# Mutating a minibinder against an elongation factor G-binding protein

The target is the elongation factor G-binding protein C-terminal treble-clef zinc-finger domain-containing protein from Actinomycetes, possibly a single domain of it.

Target sequence: MLPATEAELRASFINCSKGEAARLGIPLELRGDIGGLGGRYSRSVPWADLDFIGWTDPAAAGRGYLVVPDGDDLVGIALRYSRSGASGLSRAQMCSVCSTTHTGTGVALMTALRAGDAGKRGNTVGRYLCTDFGCSLYARRRKVPPMGRAYREDFDVDGRVEQVRTSMAAFVERVRGHRSG

Starting minibinder: QKYLSAEEREELEHIRDTLKRLKKRGNKKGFILFLKTNFPNISDKQIEELYDNLDKYGKDFIDYLYSLRKQ

Predicted structure:
């Protein structure tokens, strides 16, 4: 994806209020690069390798965010997940987006309120996601999954990247329910 | 046995979908490891039966996975 500013990211959210989007926490390591400053001390985001950007709120446990390109626009989705849902110490789960398998807390069920009136009624949609939001990097073999040796898969990178893009687009549409803008 | 919570049912459904994906892609080593990780008491016979018959399980699949968790 193209580099995005903090203002662009905060303006993109479809399932929370403008006030909530203004107040959500962004980790310090992302703010320098997201702000477009290009500072060496904060430039860890590999934008060219990302199909979406995601992070956890450093000030709010169990809250996360992702922003997905949609043509020339960005679509932001606020997420909730239970940190206690990882009580299965030896449990393994597969990410629904990139098919990477993790143990422990590496995958969580993340839920989003649906946009519009459905979300106001409390309707949610959920996906099992990598808690590091590293799906694009796993698909490109830029990051090694925790169980990567044991789950050694001979996959086509371009096909896995397309899976990530298609899965994120489908999740965005489930949050929308019907396109209202 | 007690009834499954909505959260536990959703987790077992995700496990079912993961097993189907691992088999569809021919990743038998991953399939075996995934089962042993999530069901520590699973036998090799149970693993082989699951692998060979995965597409034949119907409405009772979630209940069967729950029983594997409890053995």
């Amino acid at each position: 994806m193209l580099p995005a500013t903090e203002a662009e990211l905060r303006a993109s959210f479809i399932n929370c209020s403008k006030g909530e989007a203004a107040r959500l926490g962004i980790p310090l390591e992302l703010r320098g690069d997201i702000g477009g400053l290009g500072g060496r001390y904060s430039r860890s985001v590999p934008w060219a390798d990302l199909d979406f950007i995601g992070w956890t709120d450093p000030a709010a446990a169990g809250r996360g965010y992702l922003v997905v390109p949609d043509g020339d626009d960005l679509v932001g989705i606020a997420l909730r997940y239970s940190r206690s849902g990882a009580s299965g110490l030896s449990r393994a789960q597969m990410c629904s987006v990139c098919s990477t398998t993790h143990t422990g807390t590496g995958v969580a069920l993340m839920t989003a309120l649906r946009a519009g009136d459905a979300g106001k009624r409390g309707n949610t949609v959920g996906r099992y996601l990598c808690t590091d939001f590293g799906c694009s990097l796993y698909a490109r073999r830029r990051k090694v999954p925790p169980m990567g040796r044991a789950y050694r898969e001979d996959f086509d990178v371009d096909g896995r990247v397309e899976q990530v893009r298609t899965s994120m687009a489908a999740f965005v549409e489930r949050v929308r329910g019907h396109r209202s803008g | 046995q007690k009834y499954l919570s909505a959260e536990e049912r959703e987790e077992l459904e995700h496990i079912r979908d993961t097993l189907k994906r691992l088999k569809k892609r021919g990743n038998k080593k991953g399939f075996i490891l995934f089962l042993k990780t999530n069901f520590p008491n699973i036998s090799d016979k149970q693993i082989e039966e699951l692998y060979d018959n995965l597409d034949k399980y119907g409405k009772d699949f979630i209940d069967y996975l729950y029983s594997l968790r409890k053995q």

All structures and binding effects here are model predictions, not experimental findings.

## Leu22Lys

Leu22, in the binder's first helix, rests against the target's Met94 and Tyr151. The predicted result of Leu22Lys is a major setback. The model cannot place the mutant reliably, probably because a charged lysine is a poor partner for these largely nonpolar side chains. The starting design remains the current lead.

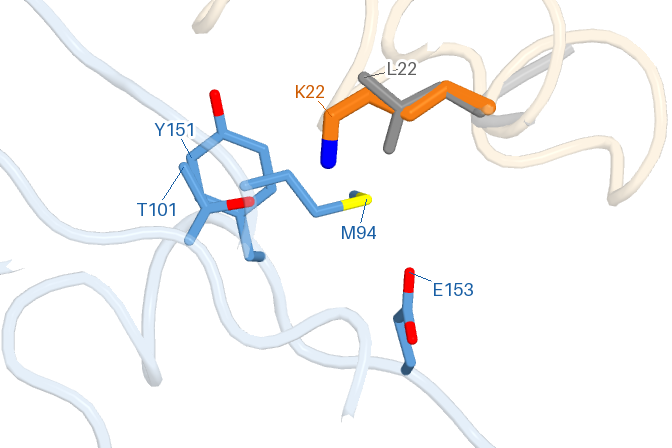
Leu22Lys laid onto the earlier pose near Met94, Tyr151 and Glu153, with the old side chain gray, the new one orange and target residues blue. These views use one predicted model apiece and draw its polar contacts as dashes; the text follows the consensus of the predictions, so the two can differ.

## Asn27Arg

Asn27 sits in a binder loop and hydrogen-bonds to the target's Glu153. Asn27Arg seems neutral for predicted binding. The arginine touches Glu153 without forming a salt bridge and lies near the target's Arg160, so repulsion may cancel any benefit. The current lead keeps Asn27.

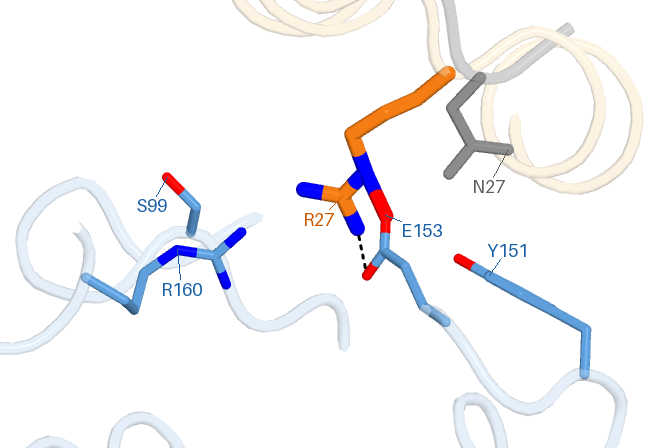
Asn27Arg with the target's Ser99, Tyr151, Glu153 and Arg160.

## Leu33Met

Leu33, in the binder's second helix, contacts the target's Met147, Ala150 and Tyr151. Against the current lead, Leu33Met ranks lower for predicted binding. Methionine retains only the Ala150 contact, and losing touch with Tyr151 may be part of the cost. Leucine stays.

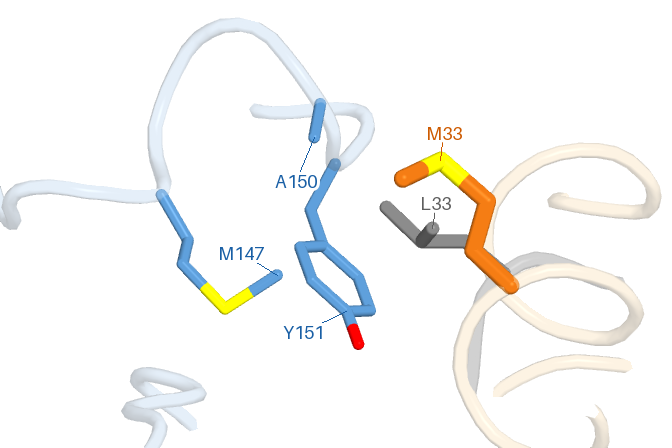
Leu33Met with the target's Met147, Ala150 and Tyr151.

## Glu10Gln

Glu10, in the binder's first helix, leans on the target's Leu109. With Glu10Gln, modelled binding moves upward. Glutamine makes the same contact, so the contacts alone don't explain the gain, though a neutral amide may sit more comfortably beside leucine than a charged carboxylate does. This mutant becomes the current lead.

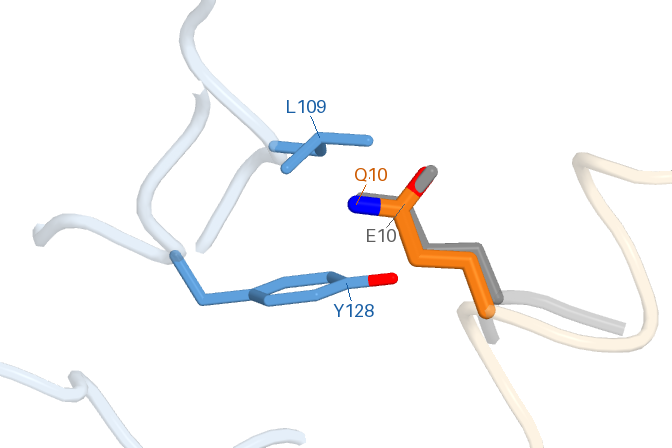
Glu10Gln with the target's Leu109 and Tyr128.

## His14Leu and Arg21Tyr

Both positions are in the binder's first helix. His14 hydrogen-bonds to the backbone of the target's Met94 and touches Tyr128. Arg21 contacts Met94, hydrogen-bonds to Ser99 and Gln163, and lies near Arg160.

Together, the mutations sharply weaken predicted affinity, and no dependable binding pose emerges. Leucine's side chain cannot replace histidine's hydrogen bond, and tyrosine's rigid ring may fit poorly, but their effects cannot be separated. Neither is kept.

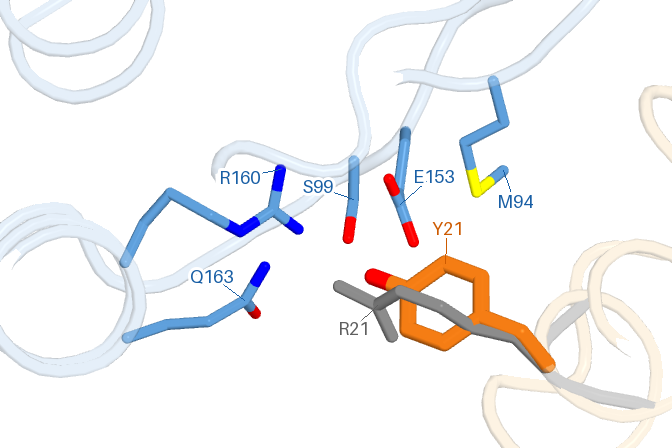
Arg21Tyr laid onto the earlier pose near the target's Met94, Ser99, Glu153, Arg160 and Gln163.

## Thr37Glu

Thr37, in the binder's second helix, sits against the target's Ala92. Relative to the current lead, Thr37Glu is expected to bind worse. Glutamate still touches Ala92, while the binder's Leu33 loses contact with the target's Met147. A longer, charged side chain may be awkward beside the small, nonpolar alanine, and Thr37 stays.

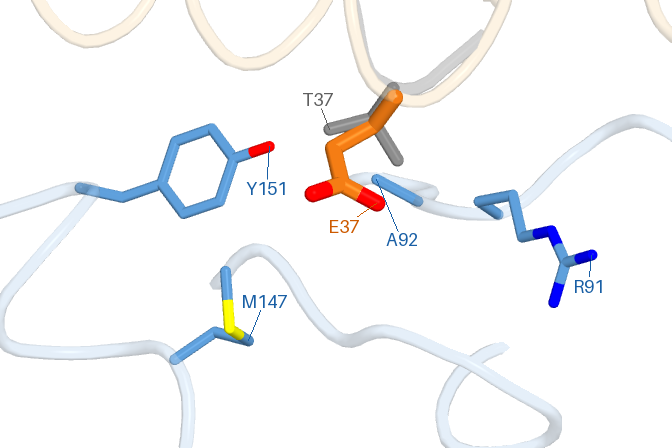
Thr37Glu with the target's Arg91, Ala92, Met147 and Tyr151.

## Glu11Met and Arg25Tyr

In the current lead's first helix, Glu11 only grazes the target's Gln93 and Tyr128. Arg25 forms a salt bridge with Glu153, despite lying close to the positive Arg160.

The pair is a large predicted setback, leaving the model unsure where the binder sits. Losing the salt bridge is one plausible cause, but the methionine could also be responsible. Both mutations are dropped.

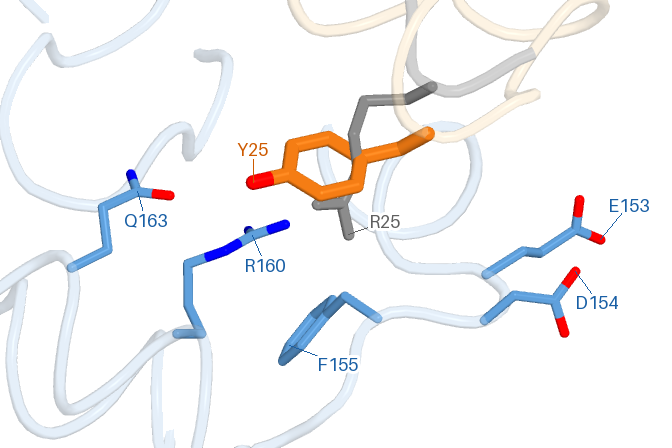
Arg25Tyr with the target's Glu153, Asp154, Phe155, Arg160 and Gln163.

## Glu8Asp

Glu8, early in the binder's first helix, has no consistent contact with the target. Glu8Asp appears to make little difference to predicted binding. Aspartate keeps the charge and likewise finds no steady partner, which probably explains the tie. The current lead is unchanged.

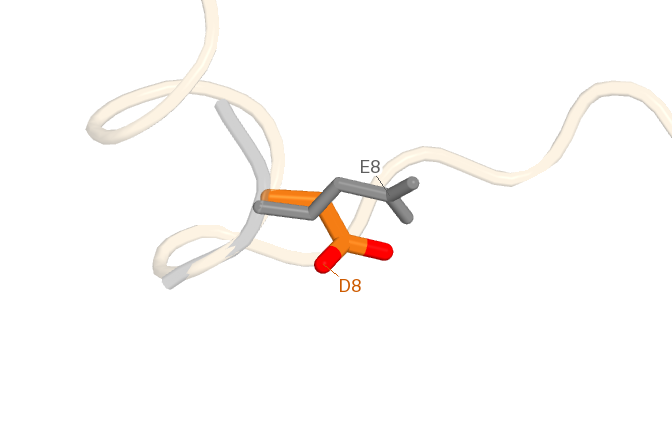
Glu8Asp, with no target residue close enough to be drawn.

## Glu11Ile and Gly30Asn

The binder's Glu11 brushes the target's Gln93 and Tyr128, while Gly30, in the second helix, just reaches Tyr151. This double mutant ranks far below the current lead for predicted binding.

It has no trustworthy pose to inspect. Glycine may allow a close approach that asparagine blocks, or isoleucine may be unsuitable at position 11. Neither is carried forward.

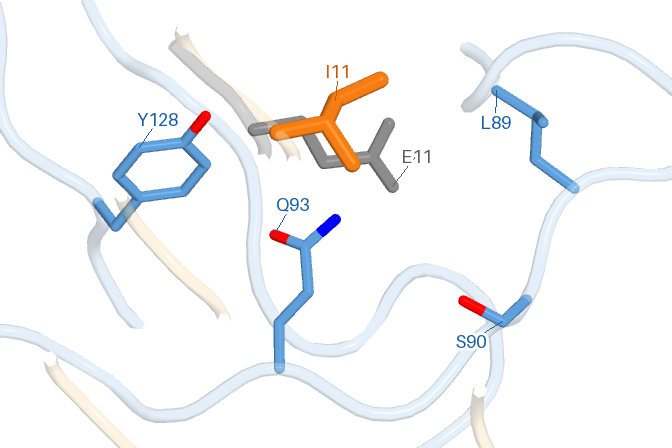
Glu11Ile laid onto the earlier pose near the target's Leu89, Ser90, Gln93 and Tyr128.

## Thr18Gln

Thr18, in the binder's first helix, nestles against the target's Met94. After Thr18Gln, modelled binding falls steeply, and the binder's placement becomes uncertain. Glutamine is longer than threonine, which suggests that space beside Met94 is limited. Thr18 stays.

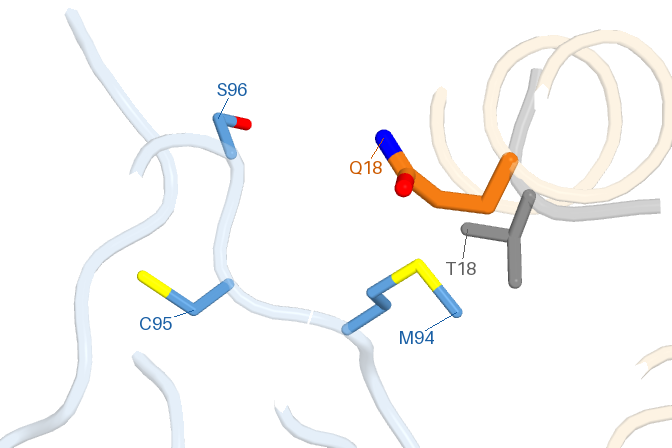
Thr18Gln with the target's Met94, Cys95 and Ser96.

## Glu11Trp and Leu33Ile

The binder's Glu11 makes only glancing contact with the target's Gln93 and Tyr128, while Leu33 meets Met147, Ala150 and Tyr151. Changing both weakens predicted affinity.

Tryptophan lies against Arg91 and Gln93, and isoleucine keeps only the Tyr151 contact. Isoleucine branches close to the backbone and may fit less well here, though the bulky tryptophan could equally be the problem. The current lead takes neither.

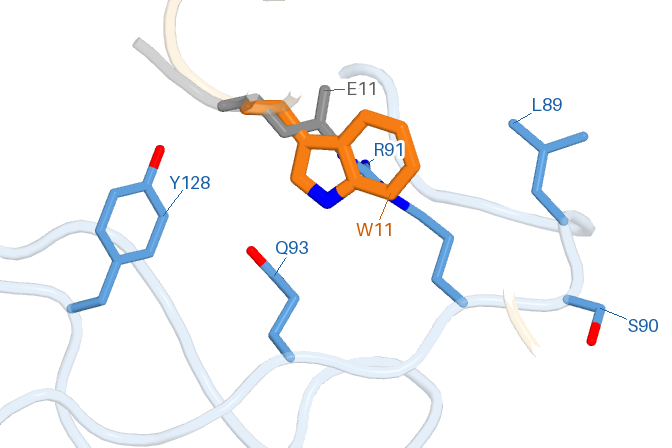
Glu11Trp with the target's Leu89, Ser90, Arg91, Gln93 and Tyr128.

## Asn27Phe and Leu33Ala

In the current lead, the loop residue Asn27 skims the target's Tyr151, Arg152 and Glu153, and Leu33 still contacts Met147, Ala150 and Tyr151. The double mutant is expected to bind far better.

Phenylalanine settles against the stretch that asparagine only skimmed. Alanine touches Tyr151 and forms a backbone hydrogen bond with it. Elsewhere, the binder's Glu8 reaches the target's Leu89 and Glu11 hydrogen-bonds to Ser87 and the Ser90 backbone, while Arg21 loses its bond to Gln163.

The broad ring may supply a better packing surface while the small alanine lets the second helix draw closer, something methionine and isoleucine may not allow. Neither mutation is tested alone, so the credit belongs to the pair. Both enter the current lead.

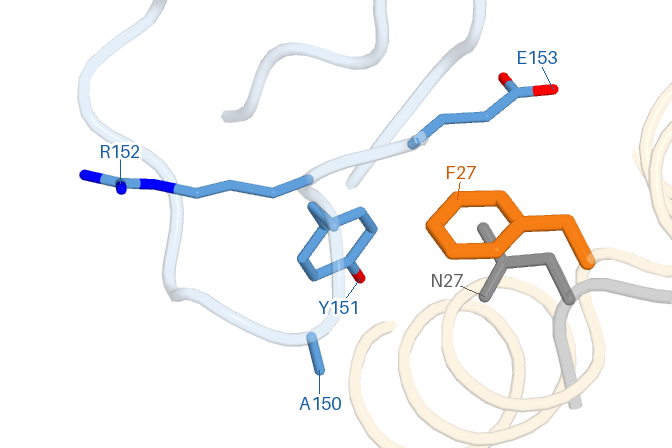
Asn27Phe with the target's Ala150, Tyr151, Arg152 and Glu153.

## Arg21Leu

The binder's Arg21 now lies against the target's Ser96 and hydrogen-bonds to its backbone. Arg21Leu comes out as a predicted improvement.

Leucine makes only faint contact with Met94 and Ser99, so the benefit may be indirect. The binder's Gln10 gains a backbone hydrogen bond with the target's Tyr128, Glu11 forms a salt bridge with Arg91, and Arg25 bonds to Gln163. The recent contacts with Ser87, Leu89 and Ser90 disappear. A shorter, uncharged side chain may let the first helix sit more favorably, and Leu21 joins the current lead.

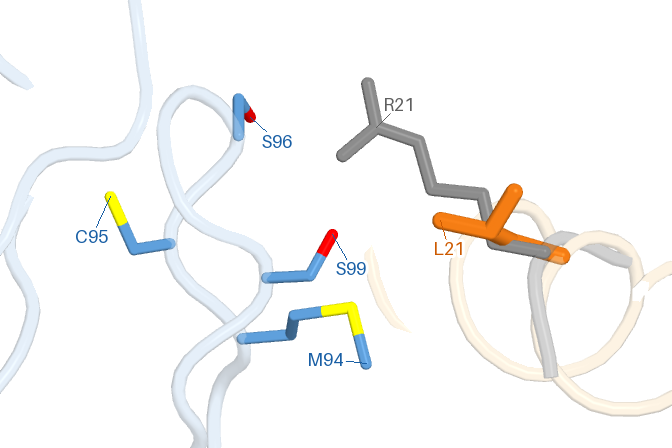
Arg21Leu with the target's Met94, Cys95, Ser96 and Ser99.

## Gln10Glu and Thr37Glu

The binder's Gln10 contacts the target's Leu109 and Tyr128, with a backbone hydrogen bond to the latter. Thr37 touches Ala92 and now hydrogen-bonds to Tyr151. Placing glutamate at both positions seems to hurt predicted binding.

Glu10 retains only Leu109. Glu37 reaches Arg91, Ala92 and Thr103 but lacks the bond to Tyr151. The binder also loses Glu11's salt bridge, Gly30's backbone bond to Ala150 and Phe34's packing against Tyr151, and new contacts with Ser87 and Leu89 apparently don't compensate. Each glutamate was also the less favored choice in an earlier single mutation, so both may contribute. Neither is kept.

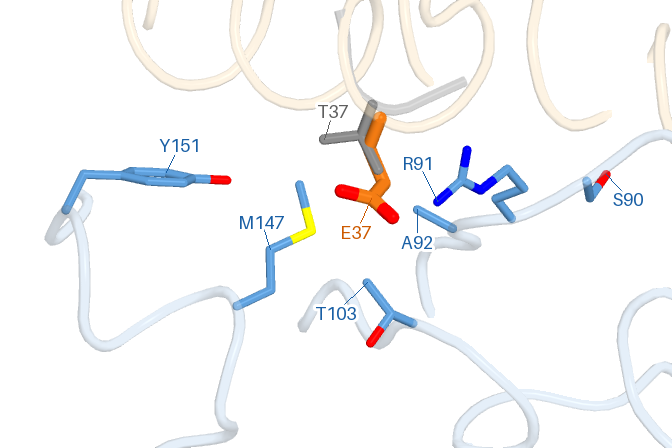
Thr37Glu with the target's Ser90, Arg91, Ala92, Thr103, Met147 and Tyr151.

## Thr18Met

The binder's Thr18 still rests on the target's Met94. Thr18Met ranks far lower than the current lead for predicted binding.

Methionine keeps that contact, but the backbone hydrogen bonds from the binder's Gln10 to Tyr128 and from Phe34 to Tyr151 are lost. Polar glutamine and nonpolar methionine both fare badly here, which points to size or shape: a longer side chain may push the binder out of position. Thr18 stays.

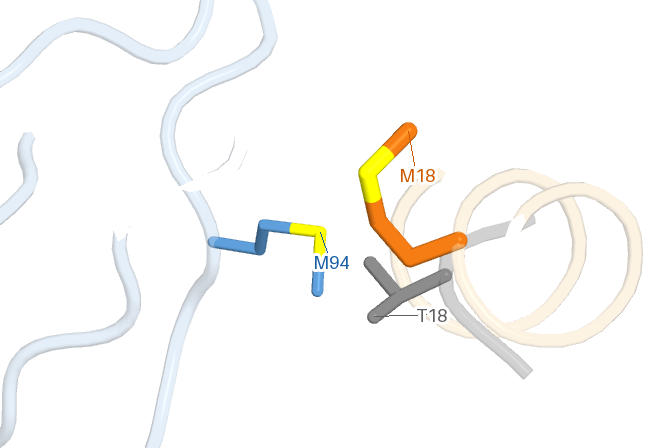
Thr18Met with the target's Met94.

## What this target wants from a binder

The best design overall carries Glu10Gln, Arg21Leu, Asn27Phe and Leu33Ala. It has a confidently modelled interface and is predicted to bind far better than the starting design.

Final sequence: QKYLSAEERQELEHIRDTLKLLKKRGFKKGFIAFLKTNFPNISDKQIEELYDNLDKYGKDFIDYLYSLRKQ

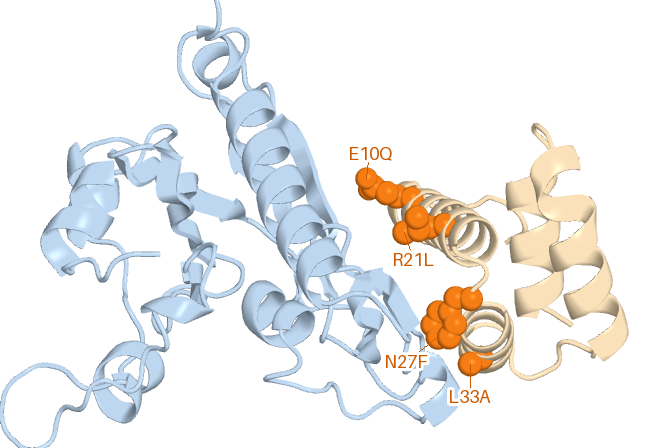
The final complex, with the target pale blue, the binder pale orange and side chains that differ from the start as orange spheres.

Along the binder's first helix, the predictions favor a close fit around the target's Met94, with compact threonine at 18 and nonpolar leucine at 22. They also favor neutral glutamine at 10, beside Leu109 and Tyr128, and leucine over arginine at 21. His14 bonds to the Met94 backbone, Glu11 pairs with Arg91, and Arg25 bonds to Ser99 and Gln163. These look worth keeping, although they were only changed in double mutants.

In the binder's loop and second helix, the predictions favor aromatic Phe27 combined with small Ala33, both against the target's Tyr151. Gly30 makes a backbone bond with Ala150, and Thr37 touches Ala92 while bonding to Tyr151. Phe34 contacts Ala92, Gln93, Thr101 and Tyr151, and Asn38 bonds to the Ala92 backbone, though neither binder residue was varied.

The predictions argue against longer side chains at 18, lysine at 22, glutamate at 10 or 37, and methionine at 33. Overall, they favor a binder that fits snugly around Met94 and Tyr151 and leaves room for backbone hydrogen bonds to form.